A tryptophan on one of the target's helices offers a binder its broad ring, flanked by hydrophobic side chains, with a charged patch farther along the site. The target is fucose isomerase from Chloroflexota, possibly just one domain of it.

Target sequence: MGIRVFIGGIMQGSRRDGGIDDQNYRDKIAAVLRRHLPAVEILDPWVLYPDSVAYDFERAKRTFFDLTALAGEADVLVAYLPEASMGTAIEMWSAYQTQVPIYTISPLIDNWVVMLLSTQVFPDIPAFAHFVADGGLDTVKCEGNATATG

The starting design is a 68-residue minibinder that meets the site with two helices: HLSPEQRRARMAQFQEFYQAAREMKEALEEEIRSGNIDEEEREEAESMAENMQQFMEFLEEAMRELQQ

Co-folded model of the target and the binder:
């Protein structure tokens, strides 16, 4: 009924001081999804693990394994990559291996690992919003991917 | 249709991700060898190490194709 969308991206951002980075992009992506897909189930690591920045190594490791598994079990992965991130790339790889479509929001059109893993790349959130508004996610799992699921 | 400079830049990107995946795989394998993890954690670490191995193979194929 509703699709499950995993939102991938940097949780600490570019800051090295323990994560006072703005997570506004997650809210913007979630708003786009809810506006056009009212039954959507959003899997947002920031919501699921809000204290993860402060986790010790063992808890961070389990959280990483859990998030990687969720990315591969979702119906769609939306990846926000304003800059390259190995953590997000691994989430994308997990989704890629399970044939989960990956919609990447990134100005990094020159990053060919990102390009190879992505189903489609958007330069910014408004471009992704237009794609969703046009019904881009309505058919991805069924019609657009019928031969890809084979 | 790539220039020699574009080809080198893409190769460097693939090699960077390859090295990072290898380091993660090696760290997971060391954790497994330490015996300081329970069976569930071992299974998860083994699965992730295999996942990283497959990512390395994917990147090797991409690098091979880039050389054509």
């Amino acid at each position: 009924m509703g699709i499950r969308v995993f939102i991938g991206g940097i949780m600490q951002g570019s800051r090295r001081d323990g994560g006072i980075d703005d997570q506004n992009y997650r809210d913007k992506i979630a708003a786009v999804l809810r506006r056009h897909l009212p039954a959507v189930e959003i899997l947002d690591p920031w919501v699921l693990y809000p204290d993860s920045v402060a986790y010790d190594f063992e808890r961070a490791k389990r959280t990483f394994f859990d998030l990687t598994a969720l990315a591969g079990e979702a119906d769609v992965l939306v990846a926000y990559l304003p800059e390259a991130s190995m953590g997000t790339a691994i989430e994308m790889w997990s989704a890629y291996q399970t044939q989960v479509p990956i919609y990447t929001i990134s100005p990094l059109i020159d990053n060919w690992v990102v390009m190879l893993l992505s189903t489609q790349v958007f330069p910014d959130i408004p471009a992704f919003a237009h794609f969703v508004a046009d019904g881009g996610l309505d058919t991805v799992k069924c019609e657009g991917n019928a031969t890809a699921t084979g | 249709h790539l220039s020699p400079e574009q080809r080198r830049a893409r190769m460097a990107q693939f090699q960077e991700f390859y090295q990072a995946a290898r380091e993660m795989k090696e760290a997971l394998e060391e954790e497994i060898r330490s015996g300081n993890i329970d069976e569930e954690e071992r299974e998860e670490a083994e699965s992730m190490a295999e996942n990283m191995q497959q990512f390395m193979e994917f990147l090797e194929e991409a690098m091979r194709e880039l050389q054509q």

All structures and binding outcomes here come from computation, and none has been measured. Each mutant changes the binder and is compared with the current lead, initially the starting design.

## Mutant 1: Q13F/F58W

On helix 1, Q13 hydrogen-bonds to the backbone of target D110 and W112 and touches N111. On helix 2, F58 lies against target W93, Y96, L116 and L117. Together, Q13F/F58W is predicted to impair binding, and the complex cannot be modelled reliably. Phenylalanine cannot make glutamine's hydrogen bonds, and tryptophan may be too bulky, but either change could be responsible.

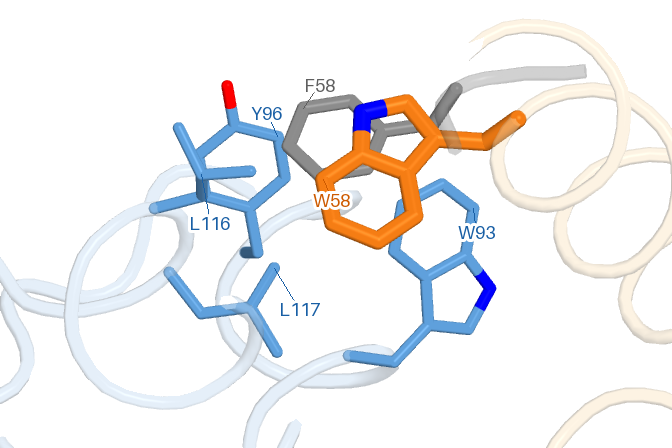
F58W beside target W93, Y96, L116 and L117, with the old side chain gray, the new one orange and target residues blue. Here and below, any dashes link polar atoms that lie close in one sampled model; only those that persist from model to model count as bonds in the text.

## Mutant 2: F17L/A45W

F17, on helix 1, rests against target M86, A89 and V113, while A45, on helix 2, only grazes target F65. F17L/A45W is predicted to impair binding and yields no dependable binding mode. Losing one ring may leave a gap, or adding the other may crowd the interface.

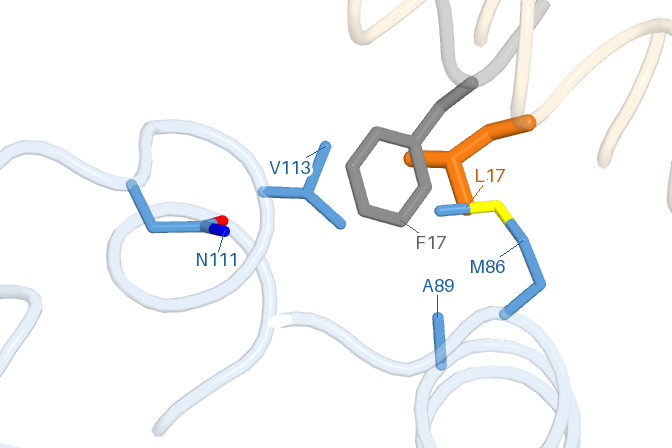
F17L with target M86, A89, N111 and V113.

## Mutant 3: F17Y

F17Y adds a hydroxyl to the ring that meets target M86, A89 and V113. Binding is predicted to improve, making this the current lead. Tyrosine keeps those contacts and hydrogen-bonds to target N111, while binder F55 gains contact with target V113. The ring probably suits a hydrophobic patch with a polar rim.

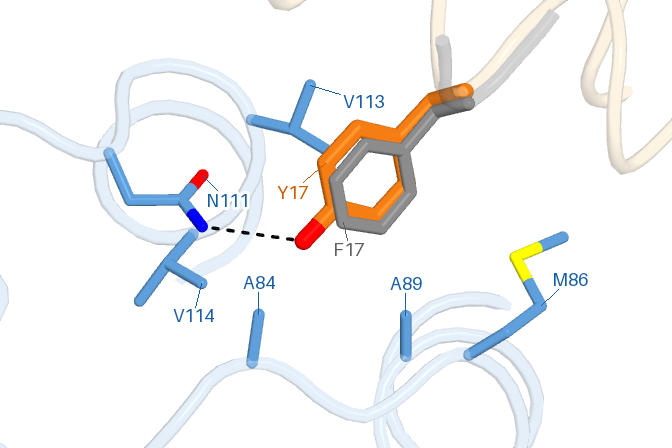
F17Y among target A84, M86, A89, N111, V113 and V114.

## Mutant 4: M52F

M52, on helix 2, touches target I90. M52F is predicted to impair binding, and the binder's placement becomes uncertain. A rigid ring may fit this spot less readily than flexible methionine.

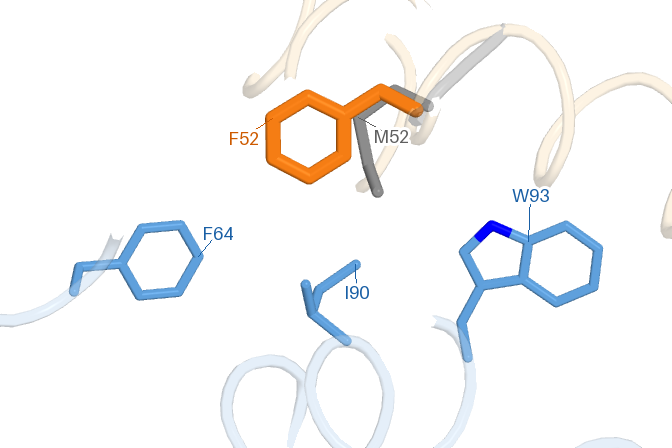
M52F near target F64, I90 and W93.

## Mutant 5: M24E

M24E puts a charge on helix 1, where methionine also touches target I90. Predicted binding is essentially unchanged, so the lead stays. Glutamate only brushes target F64, suggesting that methionine's contact contributes little.

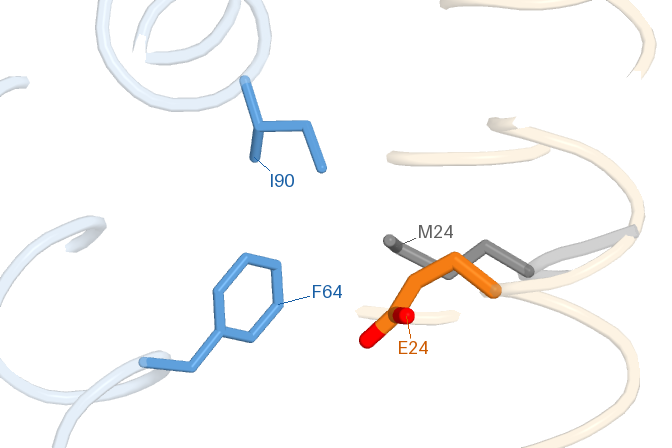
M24E with target F64 and I90.

## Mutant 6: A45V/M52F

A45V enlarges the alanine at the edge of target F65, and M52F again replaces the methionine against target I90. The pair is predicted to impair binding. V45 still hardly reaches F65, and F52 meets target F64 and I90. Binder F55 gains contact with I90 as binder M24 loses it. Since M52F also fares poorly alone, it is the likelier cause.

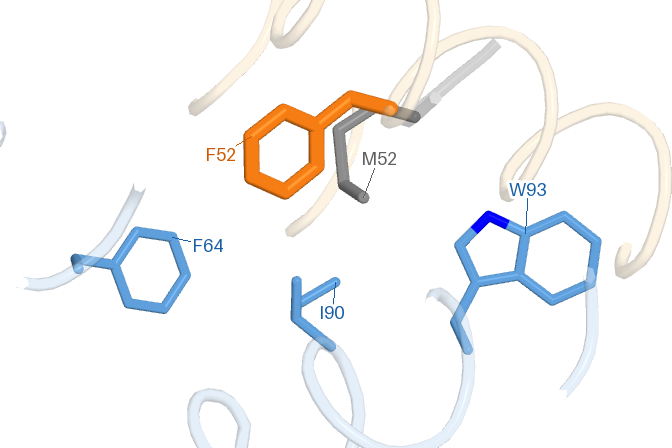
M52F, from the double mutant, beside target F64, I90 and W93.

## Mutant 7: F55Y

F55, on helix 2, sits against target M86, W93 and V113. F55Y is predicted to impair binding severely, leaving no trustworthy model of the complex. These largely nonpolar surroundings may offer the hydroxyl neither room nor a partner.

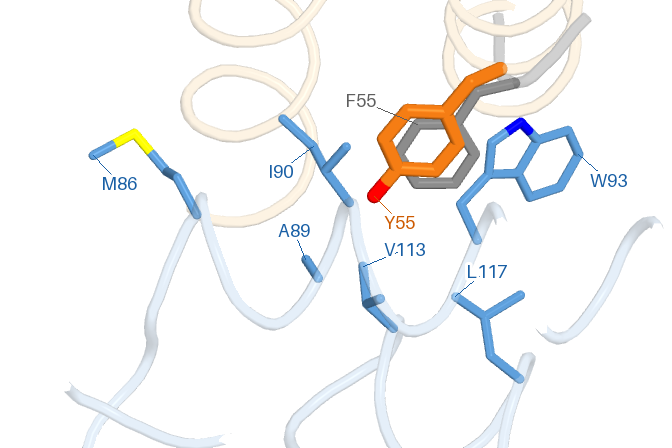
F55Y among target M86, A89, I90, W93, V113 and L117.

## Mutant 8: F14L

F14, on helix 1, contacts target W112, V113 and L116. F14L is predicted to improve binding greatly and becomes the current lead, retaining Y17. Leucine touches only W112, and binder M48 and F55 lose contact with target F64 and V113, respectively. The contacts do not explain the gain, though a smaller side chain may let the helix settle more comfortably.

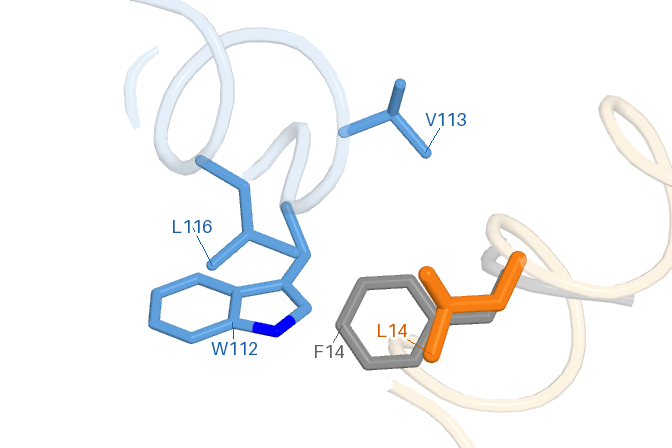
F14L with target W112, V113 and L116.

## Mutant 9: R10Q

R10Q shortens and neutralizes the helix 1 arginine lying against target W112. This is predicted to impair binding sharply. Q10 touches target D110, N111 and W112 and hydrogen-bonds to the W112 backbone, and binder L66 also reaches W112. However, binder Q13 loses its backbone hydrogen bonds and its contact with N111. Arginine, whose positive charge suits an aromatic face, may hold this end in register.

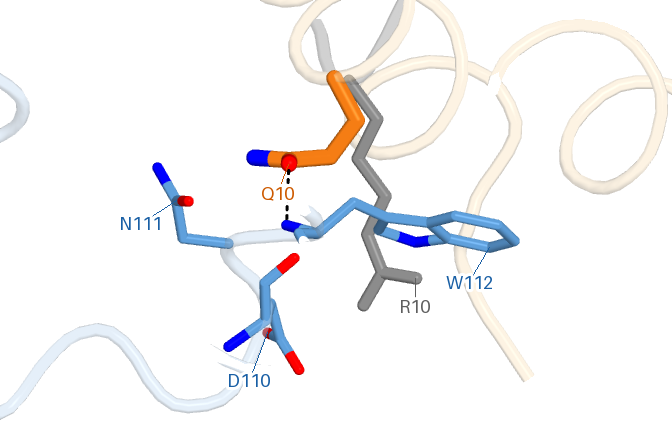
R10Q with target D110, N111 and W112, the old binder overlaid on the new pose.

## Mutant 10: M24E/A45V

In the current lead, M24 touches target F64 and I90, and A45 skims target F65. M24E/A45V is predicted to improve binding, and both changes are carried forward. E24 has no stable target contact, while V45 now rests against F65. That added hydrophobic contact may help, but neither change is tested alone on this background.

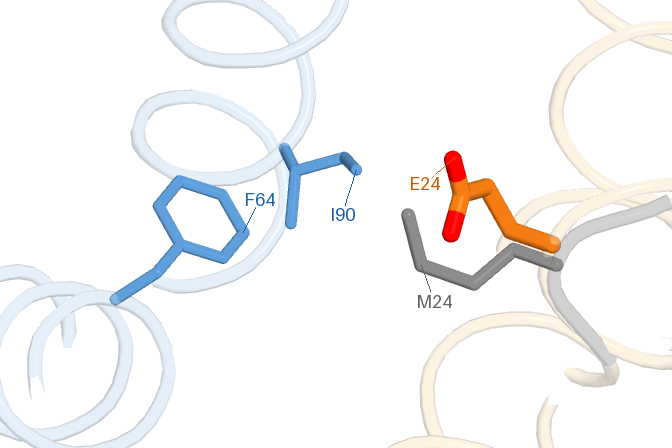
M24E near target F64 and I90.

## Mutant 11: F55D

F55 now contacts target M86, W93 and L117. F55D is predicted to impair binding drastically, and no reliable arrangement emerges. Aspartate removes the ring and would bury a charge. Taken with F55Y, this suggests that the position needs a nonpolar side chain.

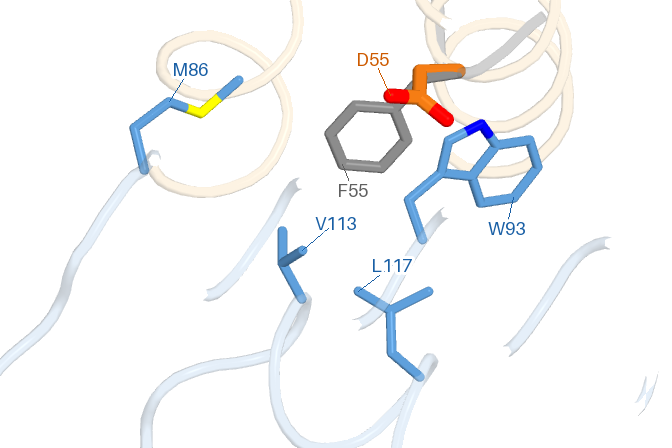
F55D with target M86, W93, V113 and L117, the variant overlaid on the earlier design's pose.

## Mutant 12: E41L

E41, on helix 2, forms a salt bridge with target K61 but sits near the negative target E58. With E41L, predicted binding holds steady, and the lead stays. Leucine touches target E58, K61, R62 and F65. Binder E44 gains a salt bridge to target R62, and binder M48 reaches target I90. Meanwhile, binder Y17 loses its hydrogen bond and binder L28 leaves F65, so gains and losses may cancel.

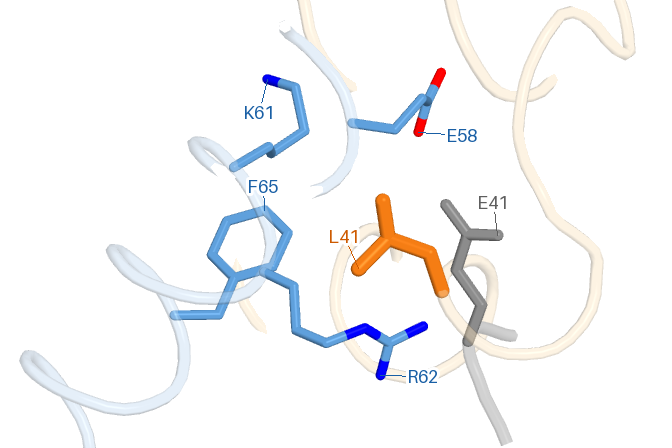
E41L among target E58, K61, R62 and F65.

## Mutant 13: E41Q

E41Q neutralizes the same glutamate between target K61 and E58. It is predicted to make little difference and is not kept. Glutamine hydrogen-bonds to E58 and touches target R62. Again, binder E44 pairs with R62 and binder Y17 loses its hydrogen bond. Removing the charge probably gives up attraction and repulsion together.

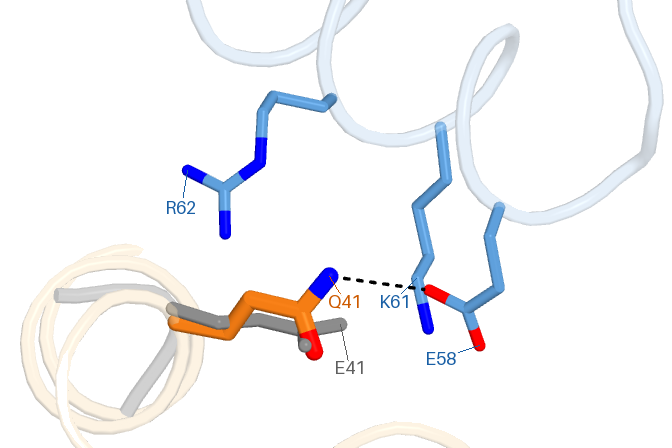
E41Q with target E58, K61 and R62.

## Mutant 14: Q54R

Q54, on helix 2, hydrogen-bonds to target Q97. Q54R leaves predicted binding about where it was, and the lead stands. Arginine makes the same link, so its charge apparently adds little.

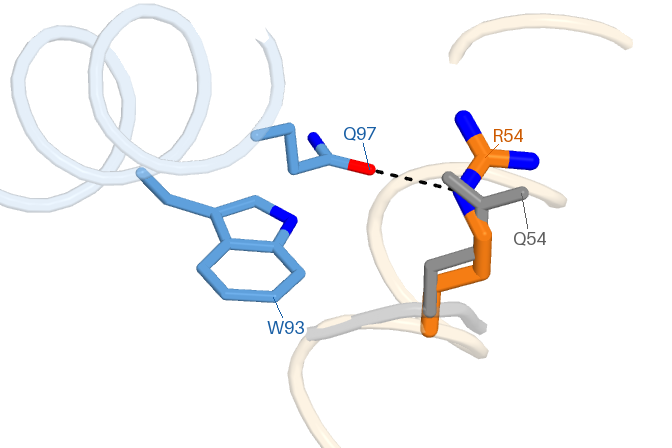
Q54R beside target W93 and Q97.

## Mutant 15: L14I/M48E

L14 touches target W112, and M48, on helix 2, lies across target F65 and T68. L14I/M48E is predicted to impair binding. I14 adds contact with target V113, while E48 keeps F65 but loses T68. A charge beside F65 may be costly, or isoleucine's branching may suit the helix poorly, and this mutant cannot separate the two.

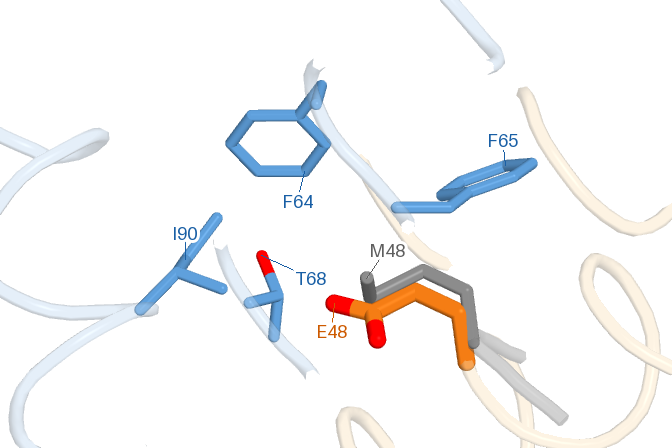
M48E with target F64, F65, T68 and I90.

## Mutant 16: N51H

N51, on helix 2, hydrogen-bonds with target W93, including a backbone link. N51H is predicted to have no appreciable effect and is set aside. Histidine keeps the backbone link, touches target W93 and S94, and hydrogen-bonds to target Q97. One workable set of contacts seems to replace another.

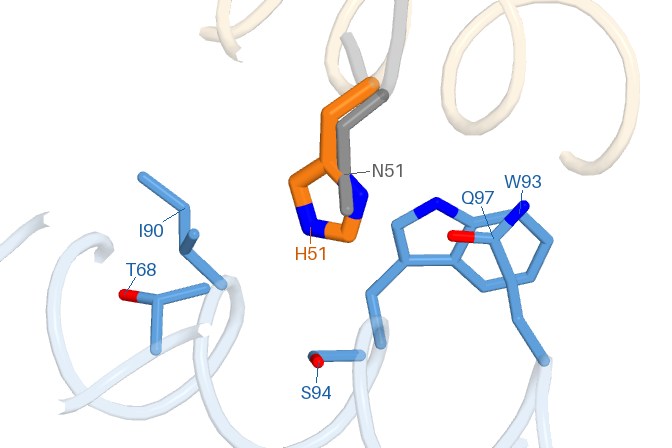
N51H among target T68, I90, W93, S94 and Q97.

## What the target wants

The best design is mutant 10, carrying F14L/F17Y/M24E/A45V. Its interface is modelled confidently, and it is predicted to bind far better than the starting design.

Final sequence: HLSPEQRRARMAQLQEYYQAAREEKEALEEEIRSGNIDEEEREEVESMAENMQQFMEFLEEAMRELQQ

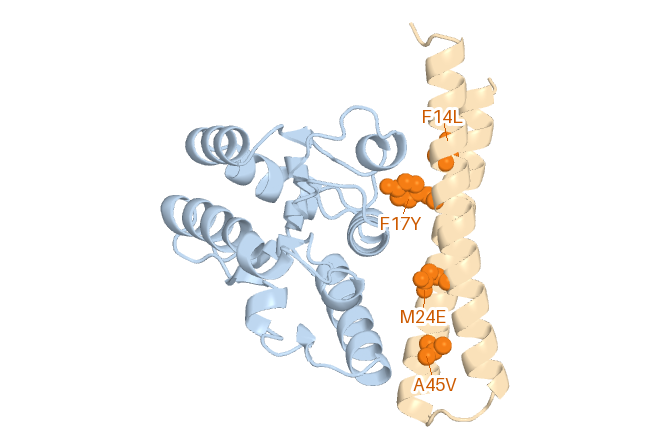
The final complex, with the target pale blue, the binder pale orange and side chains that differ from the start as orange spheres.

On helix 1, the predictions favor arginine at 10 and leucine at 14 against target W112, with Q13 bonding to the nearby target backbone. They prefer tyrosine at 17, over target M86, A89 and V113, although its hydrogen bond to N111 appears dispensable.

On helix 2, they favor phenylalanine at 55 against target M86 and W93, and flexible methionine at 52 against target I90. Binder F58 and M48 extend the hydrophobic face, though neither is tested alone. Valine at 45, against target F65, is favored in combination with glutamate at 24. Binder positions 41, 51 and 54 tolerate the alternatives tried without predicted gain.

The predictions argue against a hydroxyl or charge at 55, phenylalanine at 14 or 52, and glutamine at 10. They also caution against simply adding contacts, since the largest predicted gain comes from a smaller side chain that touches less of the target.